# Reading a nanobody interface on a DUF1905 protein

A tryptophan on a loop, with the largest side chain a protein can offer, marks this site on a DUF1905 domain-containing protein from Agreia bicolorata. Our binder is a nanobody that reaches the site with its CDR2 and CDR3 loops. All structures and changes in binding here are computed from a model of each variant's interface, and none is measured.

Target: MKPVIFDAQLYSLPSTNAWVFVSLPLDASDEIRERTSVPRPGFGSVYVTATIGSTTWTTSIFPESGGGPYVLPVKKTVRSAEGIAVGDTATVTVEIDLSRY

Starting nanobody: QVQLVESGGGSVQAGGSLRLSCAASGYSLEDYAIGWFRQAPGKEREGVAALRPFLGRSYYADSVKGRFTVSLDNAKNTVYLQMNSLKPEDTALYYCAAVDPLRNPGFKPSDWDYWGQGTQVTVSA

Backbone model:
């Protein structure tokens, strides 16, 4: 699957101030959902390799209820390395290893 | 070091209710994925419910949907499993489990790192 490249604003959820996310584009989310639709563990989440700036890390993206955009956690080590915070916009690259699915 | 302690098990008649608790020490449960599993005699351990607090998401096995509810009380650092409309088939040893929230655990027990010792639930006809 081609890498997904997008700009997104970092945000936190009301349920936890410690967690920071970006949302993937809906069209990319729909393709990911289709390409990973086989029965699997993980409650619909997908392993990805994410890149912001010069920092690349492995993590998961998580589905929204109702089939909306996937969300990507942006951990503190990444935010510190790239000098970004809640409210900032970052260019994000997401790659999926389909061999897991 | 992560320690999980289940409580609240017991015996009830079919159609009854129980609430299981899983208290944690050494870490905050809202920073983990938390799961409930069960094992009946002679059967493999199976997933029942799971919670990803950082997303506000809960997940259920088909056999318990609509009857069981998982929740987290952050102030008490305790996860609950509310079990309603209990059936004899729900009789099992119930386990609480936790794992790094960014992993992709499903109901596969080998994907979970930390386990409690279990609490027995017995449902009589």
């Amino acid at each position: 699957m081609k890498p997904v490249i997008f700009d997104a604003q970092l945000y936190s959820l009301p349920s936890t101030n410690a967690w920071v996310f970006v949302s993937l584009p809906l069209d990319a989310s729909d393709e990911i959902r289709e390409r990973t639709s086989v029965p699997r563990p993980g409650f619909g989440s997908v392993y990805v390799t994410a890149t912001i700036g010069s920092t690349t890390w492995t993590t998961s993206i998580f589905p929204e209820s109702g089939g909306g955009p996937y969300v990507l956690p942006v951990k503190k080590t990444v935010r510190s390395a790239e000098g970004i915070a809640v409210g900032d916009t970052a260019t994000v690259t997401v790659e999926i290893d389909l061999s897991r699915y | 070091q992560v320690q999980l302690v289940e409580s609240g098990g017991g015996s009830v008649q079919a159609g009854g209710s129980l609430r299981l608790s899983c208290a944690a020490s050494g870490y905050s449960l809202e920073d983990y994925a938390i799961g409930w599993f069960r094992q009946a005699p002679g059967k493999e351990r199976e997933g029942v419910a799971a919670l990803r607090p950082f997303l506000g998401r809960s997940y259920y096995a088909d056999s318990v949907k609509g009857r069981f509810t998982v929740s987290l009380d952050n102030a008490k650092n305790t996860v609950y499993l509310q079990m309603n409309s209990l059936k004899p088939e729900d009789t099992a040893l119930y386990y609480c489990a936790a794992v790094d929230p960014l992993r992709n655990p499903g109901f596969k027990p080998s994907d979970w790192d930390y386990w409690g010792q279990g609490t027995q639930v017995t449902v009589s006809a």

Numbering is sequential along each chain, with no antibody scheme. The tryptophan is the target's W19. Every replacement is in the binder, and each design is built on and compared with the running best.

## 1. F54->M and K108->R

F54, in CDR2, rests against the target's W19, F21 and F62. K108, in CDR3, has no steady partner. What does this pair do to the strength of the complex?

Prediction: It strengthens it, and both replacements carry forward.

M54 keeps the aromatic contacts, reaches the target's P73 and hydrogen-bonds through its backbone to T16. R108 only grazes the target's P41. Flexible methionine may fit better among the rings, though this design cannot apportion credit.

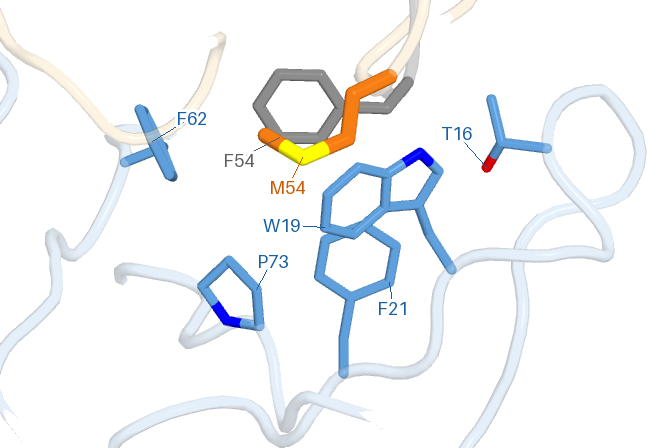
F54->M beside the target's T16, W19, F21, F62 and P73, with the old side chain gray, the new one orange and target residues blue. Dashes in these pictures mark polar contacts in a single prediction; some don't hold up in repeat predictions, and the text doesn't count them.

## 2. R57->W and L102->V

R57, in CDR2, forms a salt bridge with the target's E64 and a hydrogen bond to P63's backbone. L102, in CDR3, touches the target's W19, F62, P73 and K75, and its backbone bonds to S60. Do these replacements make the binder less effective?

Prediction: Yes, far less effective.

The model cannot place the binder with confidence. Losing the charge or shortening the leucine could be responsible, as could both.

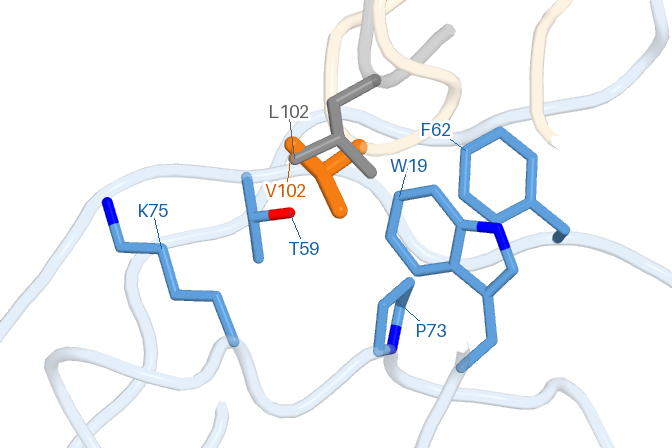
L102->V with the target's W19, T59, F62, P73 and K75.

## 3. P105->V

P105, in CDR3, just brushes the target's G42. Would you expect valine to loosen the binder's hold?

Prediction: No, it tightens it, and V105 joins the running best.

V105 makes a backbone-to-backbone hydrogen bond with G42, and the binder's N104 gains a bond to the target's Y101. Proline has no backbone NH and restricts a loop's shape, so removing it plausibly allows this pairing.

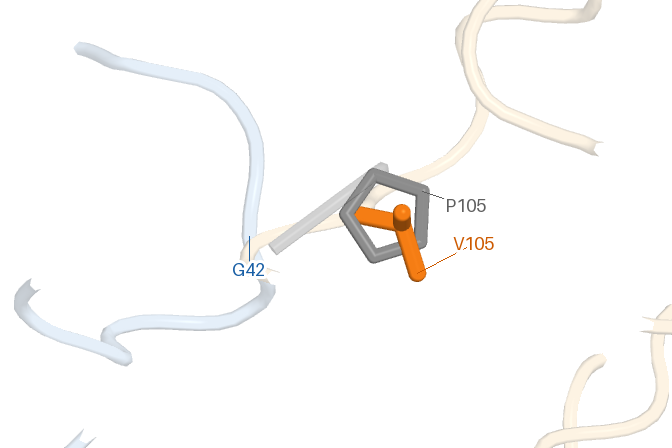
P105->V next to the target's G42.

## 4. N104->F

N104, in CDR3, hydrogen-bonds to the target's S45, Y47 and Y101, and nestles against S45 and Y47. In the model, does phenylalanine tighten or loosen the complex?

Prediction: It loosens it greatly.

No reliable bound arrangement emerges. A bulky ring with no hydrogen-bonding groups probably cannot stand in for a small polar side chain here.

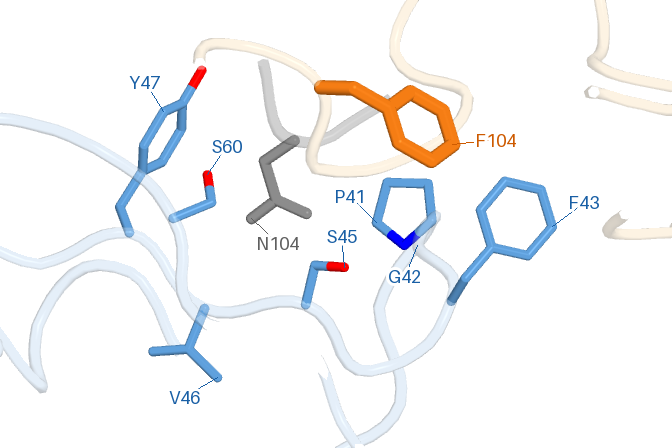
N104->F among the target's G42, F43, S45, Y47 and S60.

## 5. L102->R

L102 lies against the target's W19, F62 and P73. Does arginine make this a weaker binder?

Prediction: Yes, weaker.

R102 keeps W19 and the backbone bond to S60 but loses F62 and P73, even as the binder's M54 regains its bond to T16. A long, charged side chain seems ill suited to this greasy patch.

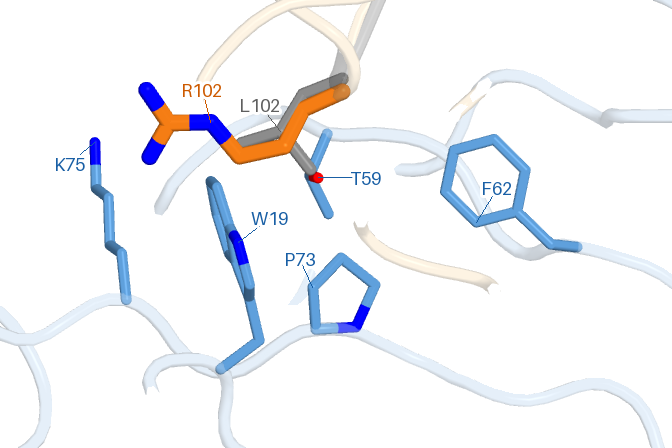
L102->R with the target's W19, T59, F62, P73 and K75.

## 6. N104->D and D111->E

N104 bonds to the target's S45, Y47 and Y101, while D111, also in CDR3, skims P41. What do these replacements do to the strength of the complex?

Prediction: Nothing notable, so neither is kept.

D104 preserves most of the hydrogen bonds, losing the one to S45's backbone. E111 has no stable contact, and the binder's V105 picks up the target's F43. Aspartate's resemblance to asparagine may explain the tolerance.

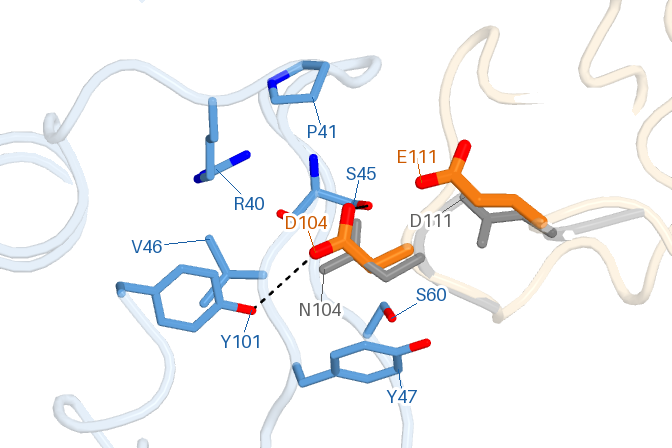
N104->D and D111->E with the target's P41, S45, Y47, S60 and Y101.

## 7. R108->K

R108 only grazes the target's P41. Does going back to lysine make the binder less effective?

Prediction: No, about equally effective, and R108 stays.

K108 finds no lasting partner. This suggests that F54->M supplies the gain in design 1.

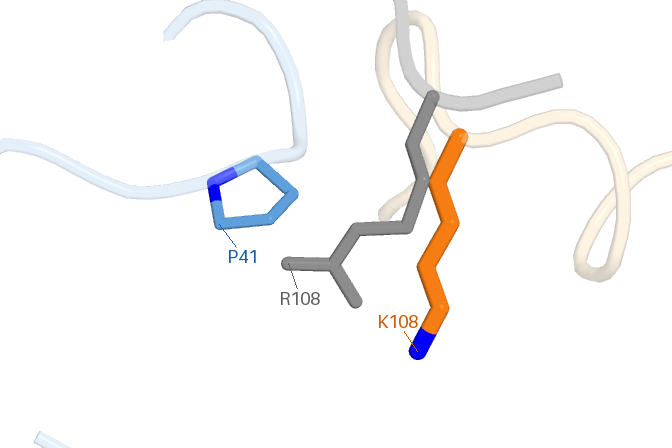
R108->K near the target's P41.

## 8. M54->V

M54 touches the target's W19, F21, F62 and P73. Would you expect valine to loosen the hold?

Prediction: Yes, it loosens sharply.

V54 retains W19 and F21 but misses F62 and P73. Being hydrophobic is apparently not enough: the position also seems to need reach.

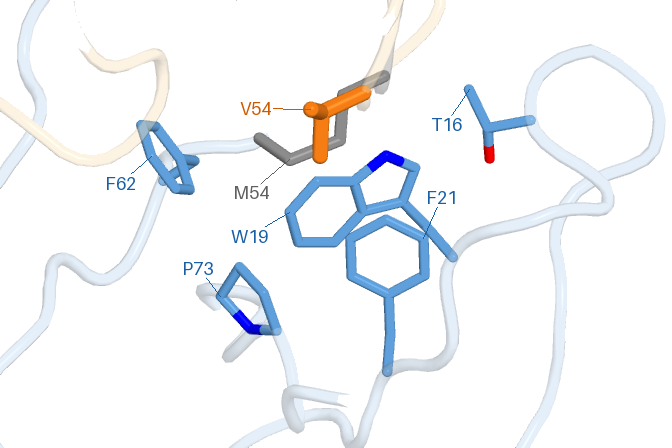
M54->V with the target's T16, W19, F21, F62 and P73.

## 9. M54->F and L102->I

M54 and L102 share the target's W19, F62 and P73. In the model, does replacing both tighten or loosen the complex?

Prediction: It loosens it.

F54 loses P73, and I102 leaves all the shared partners for the target's T59. New hydrogen bonds, from the binder's R52 to G42 and N104 to S60, do not compensate. Poorer filling of the patch is the likely cause, and either replacement could contribute.

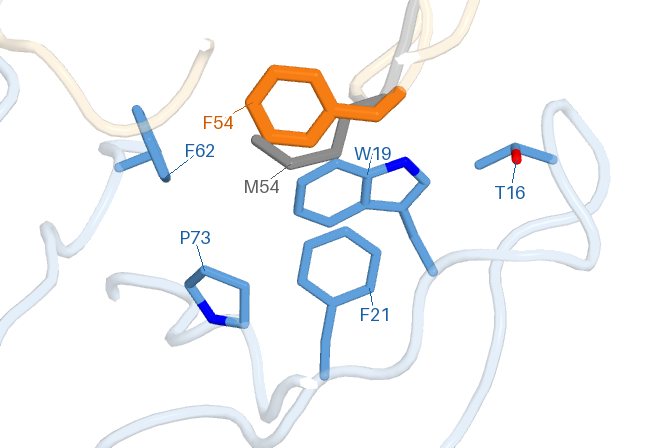
M54->F with the target's T16, W19, F21, F62 and P73.

## 10. R108->N

R108 has only its faint contact with the target's P41. Does a shorter, neutral side chain make this a weaker binder?

Prediction: No, binding is essentially unchanged, and the running best stands.

N108 has no steady target contact. With arginine, lysine and asparagine faring alike, this position appears peripheral.

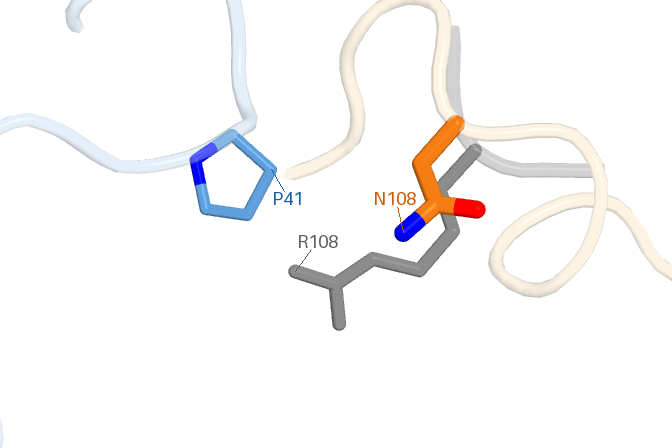
R108->N near the target's P41.

## 11. L55->I and L102->D

L55, in CDR2, leans on the target's F21 and F62, and L102 on W19, F62 and P73. What does this pair do to the strength of the complex?

Prediction: It weakens it.

I55 keeps the same partners. D102 abandons the hydrophobic patch, bonding to the target's T59 and S60 and forming a salt bridge with K75. Those polar contacts may not repay the lost packing, although I55 could share the blame.

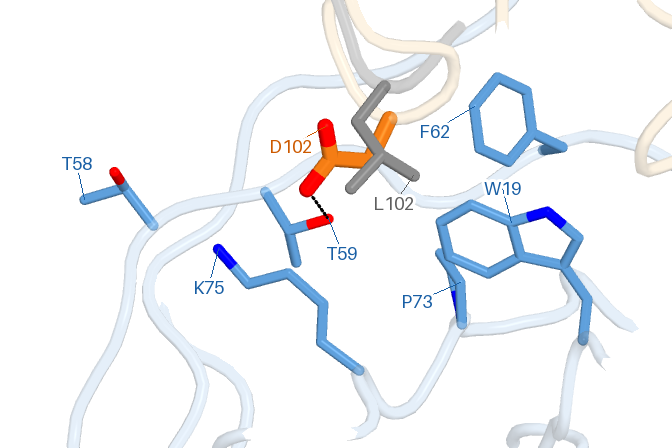
L102->D with the target's W19, T59, F62, P73 and K75.

## 12. R57->F

R57 pairs with the target's E64 and bonds to the backbone of P63. Does phenylalanine make the binder less effective?

Prediction: Yes, less effective.

F57 still lies against P63 and E64, but the salt bridge and hydrogen bond vanish. The binder's M54 also loses F21, while N104 gains S60. This acidic spot probably prefers a positive partner, which fits design 2 as well.

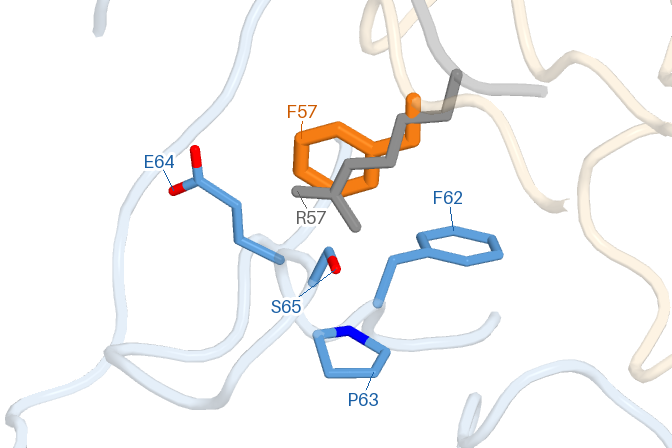
R57->F beside the target's F62, P63, E64 and S65.

## 13. G56->W

G56, in CDR2, makes only glancing contact with the target's S15. Would you expect tryptophan to loosen the hold?

Prediction: No, the hold is about the same, and G56 stays.

W56 settles against the target's P14 and S15. As in design 12, the binder's M54 loses F21 and N104 gains S60. There seems to be room for bulk here, but no net reward.

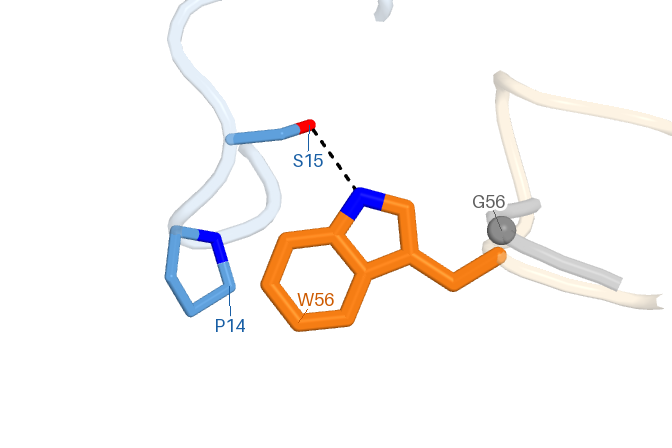
G56->W beside the target's P14 and S15.

## 14. P101->A

The binder's P101, in CDR3, sits against the target's W19. In the model, does alanine tighten or loosen the complex?

Prediction: It tightens it, and A101 enters the running best.

A101 touches the same tryptophan, so its contacts do not explain the gain. A less constrained loop may seat the neighboring L102 better.

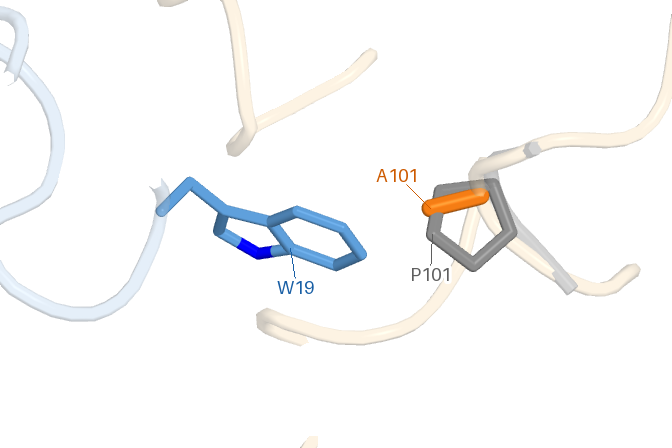
P101->A against the target's W19.

## 15. L102->M and D111->L

L102 contacts the target's W19, F62, P73 and K75, while D111 skims P41. Do these replacements make this a weaker binder?

Prediction: Yes, weaker.

M102 keeps the hydrophobic partners but loses K75, L111 rests on P41, and the binder's A101 slips off W19. Either replacement might have unsettled CDR3.

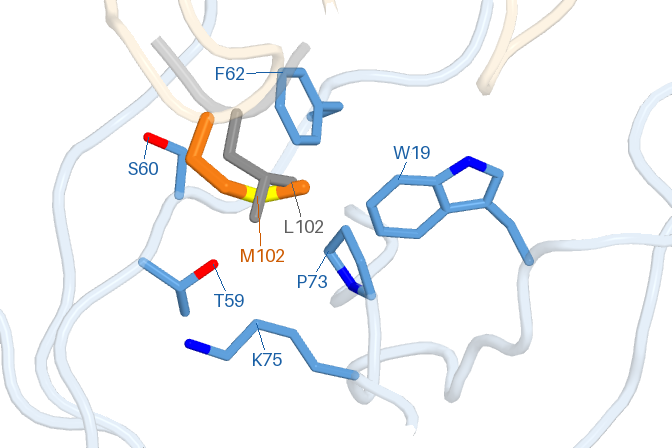
L102->M with the target's W19, T59, S60, F62, P73 and K75.

## 16. D111->V

D111 hardly reaches the target's P41. What does valine do to the strength of the complex?

Prediction: It weakens it.

V111 has no steady partner, and so small a contact change explains little. Glutamate is tolerated in design 6, while leucine accompanies a loss in design 15, so an acidic residue may help support the loop.

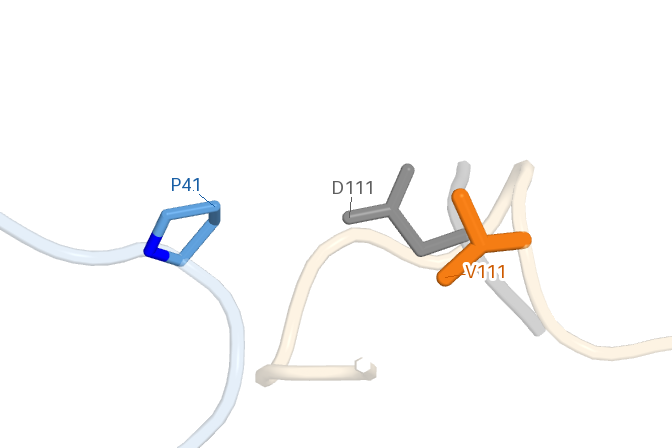
D111->V near the target's P41.

## 17. P53->N

P53, in CDR2, lightly brushes the target's S15 and T16. Does asparagine make the binder less effective?

Prediction: Yes, less effective.

N53 keeps only a faint touch with T16. The contacts offer little explanation, but this proline may hold CDR2 in a shape that presents M54 and L55.

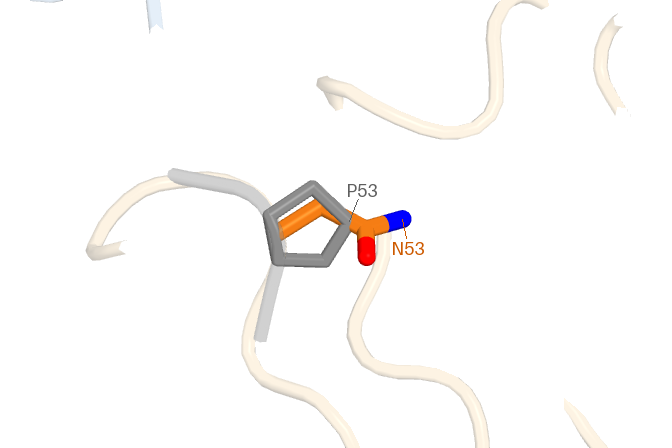
P53->N, with no target residue close enough to be drawn.

## What this target wants

The overall best is design 14, carrying F54->M, P101->A, P105->V and K108->R. It is predicted to bind far better than the starting nanobody, with moderate confidence in the modelled interface.

Final nanobody: QVQLVESGGGSVQAGGSLRLSCAASGYSLEDYAIGWFRQAPGKEREGVAALRPMLGRSYYADSVKGRFTVSLDNAKNTVYLQMNSLKPEDTALYYCAAVDALRNVGFRPSDWDYWGQGTQVTVSA

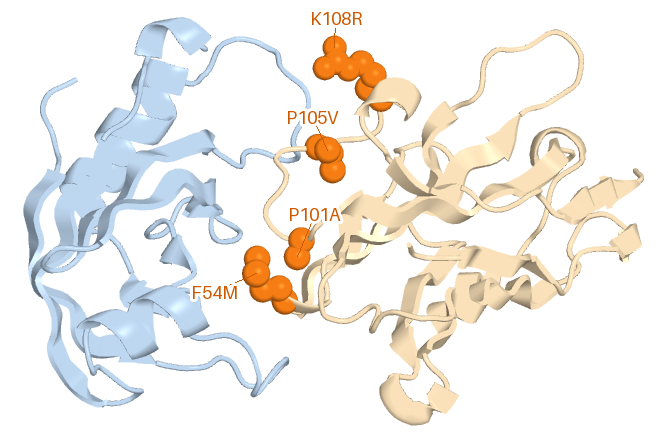
The final complex, with the target pale blue, the binder pale orange and side chains that differ from the start as orange spheres.

The predictions favor well-fitted hydrophobic side chains on the target's W19, F21, F62 and P73: methionine at binder position 54 and leucine at 102, flanked by L55 and a small A101. They favor arginine at 57, opposite the target's E64, and a small polar residue at 104 for S45 and Y47. The binder's A50, Y59 and F107 cover the target's F43, and R52 meets F62, though none of these is varied.

Proline is better replaced at binder positions 101 and 105, but kept at 53. Positions 56 and 108 tolerate the replacements tried. The predictions argue against a short side chain at 54, charge at 102, aromatic rings at 57 or 104, and a hydrophobic residue in place of the acid at 111.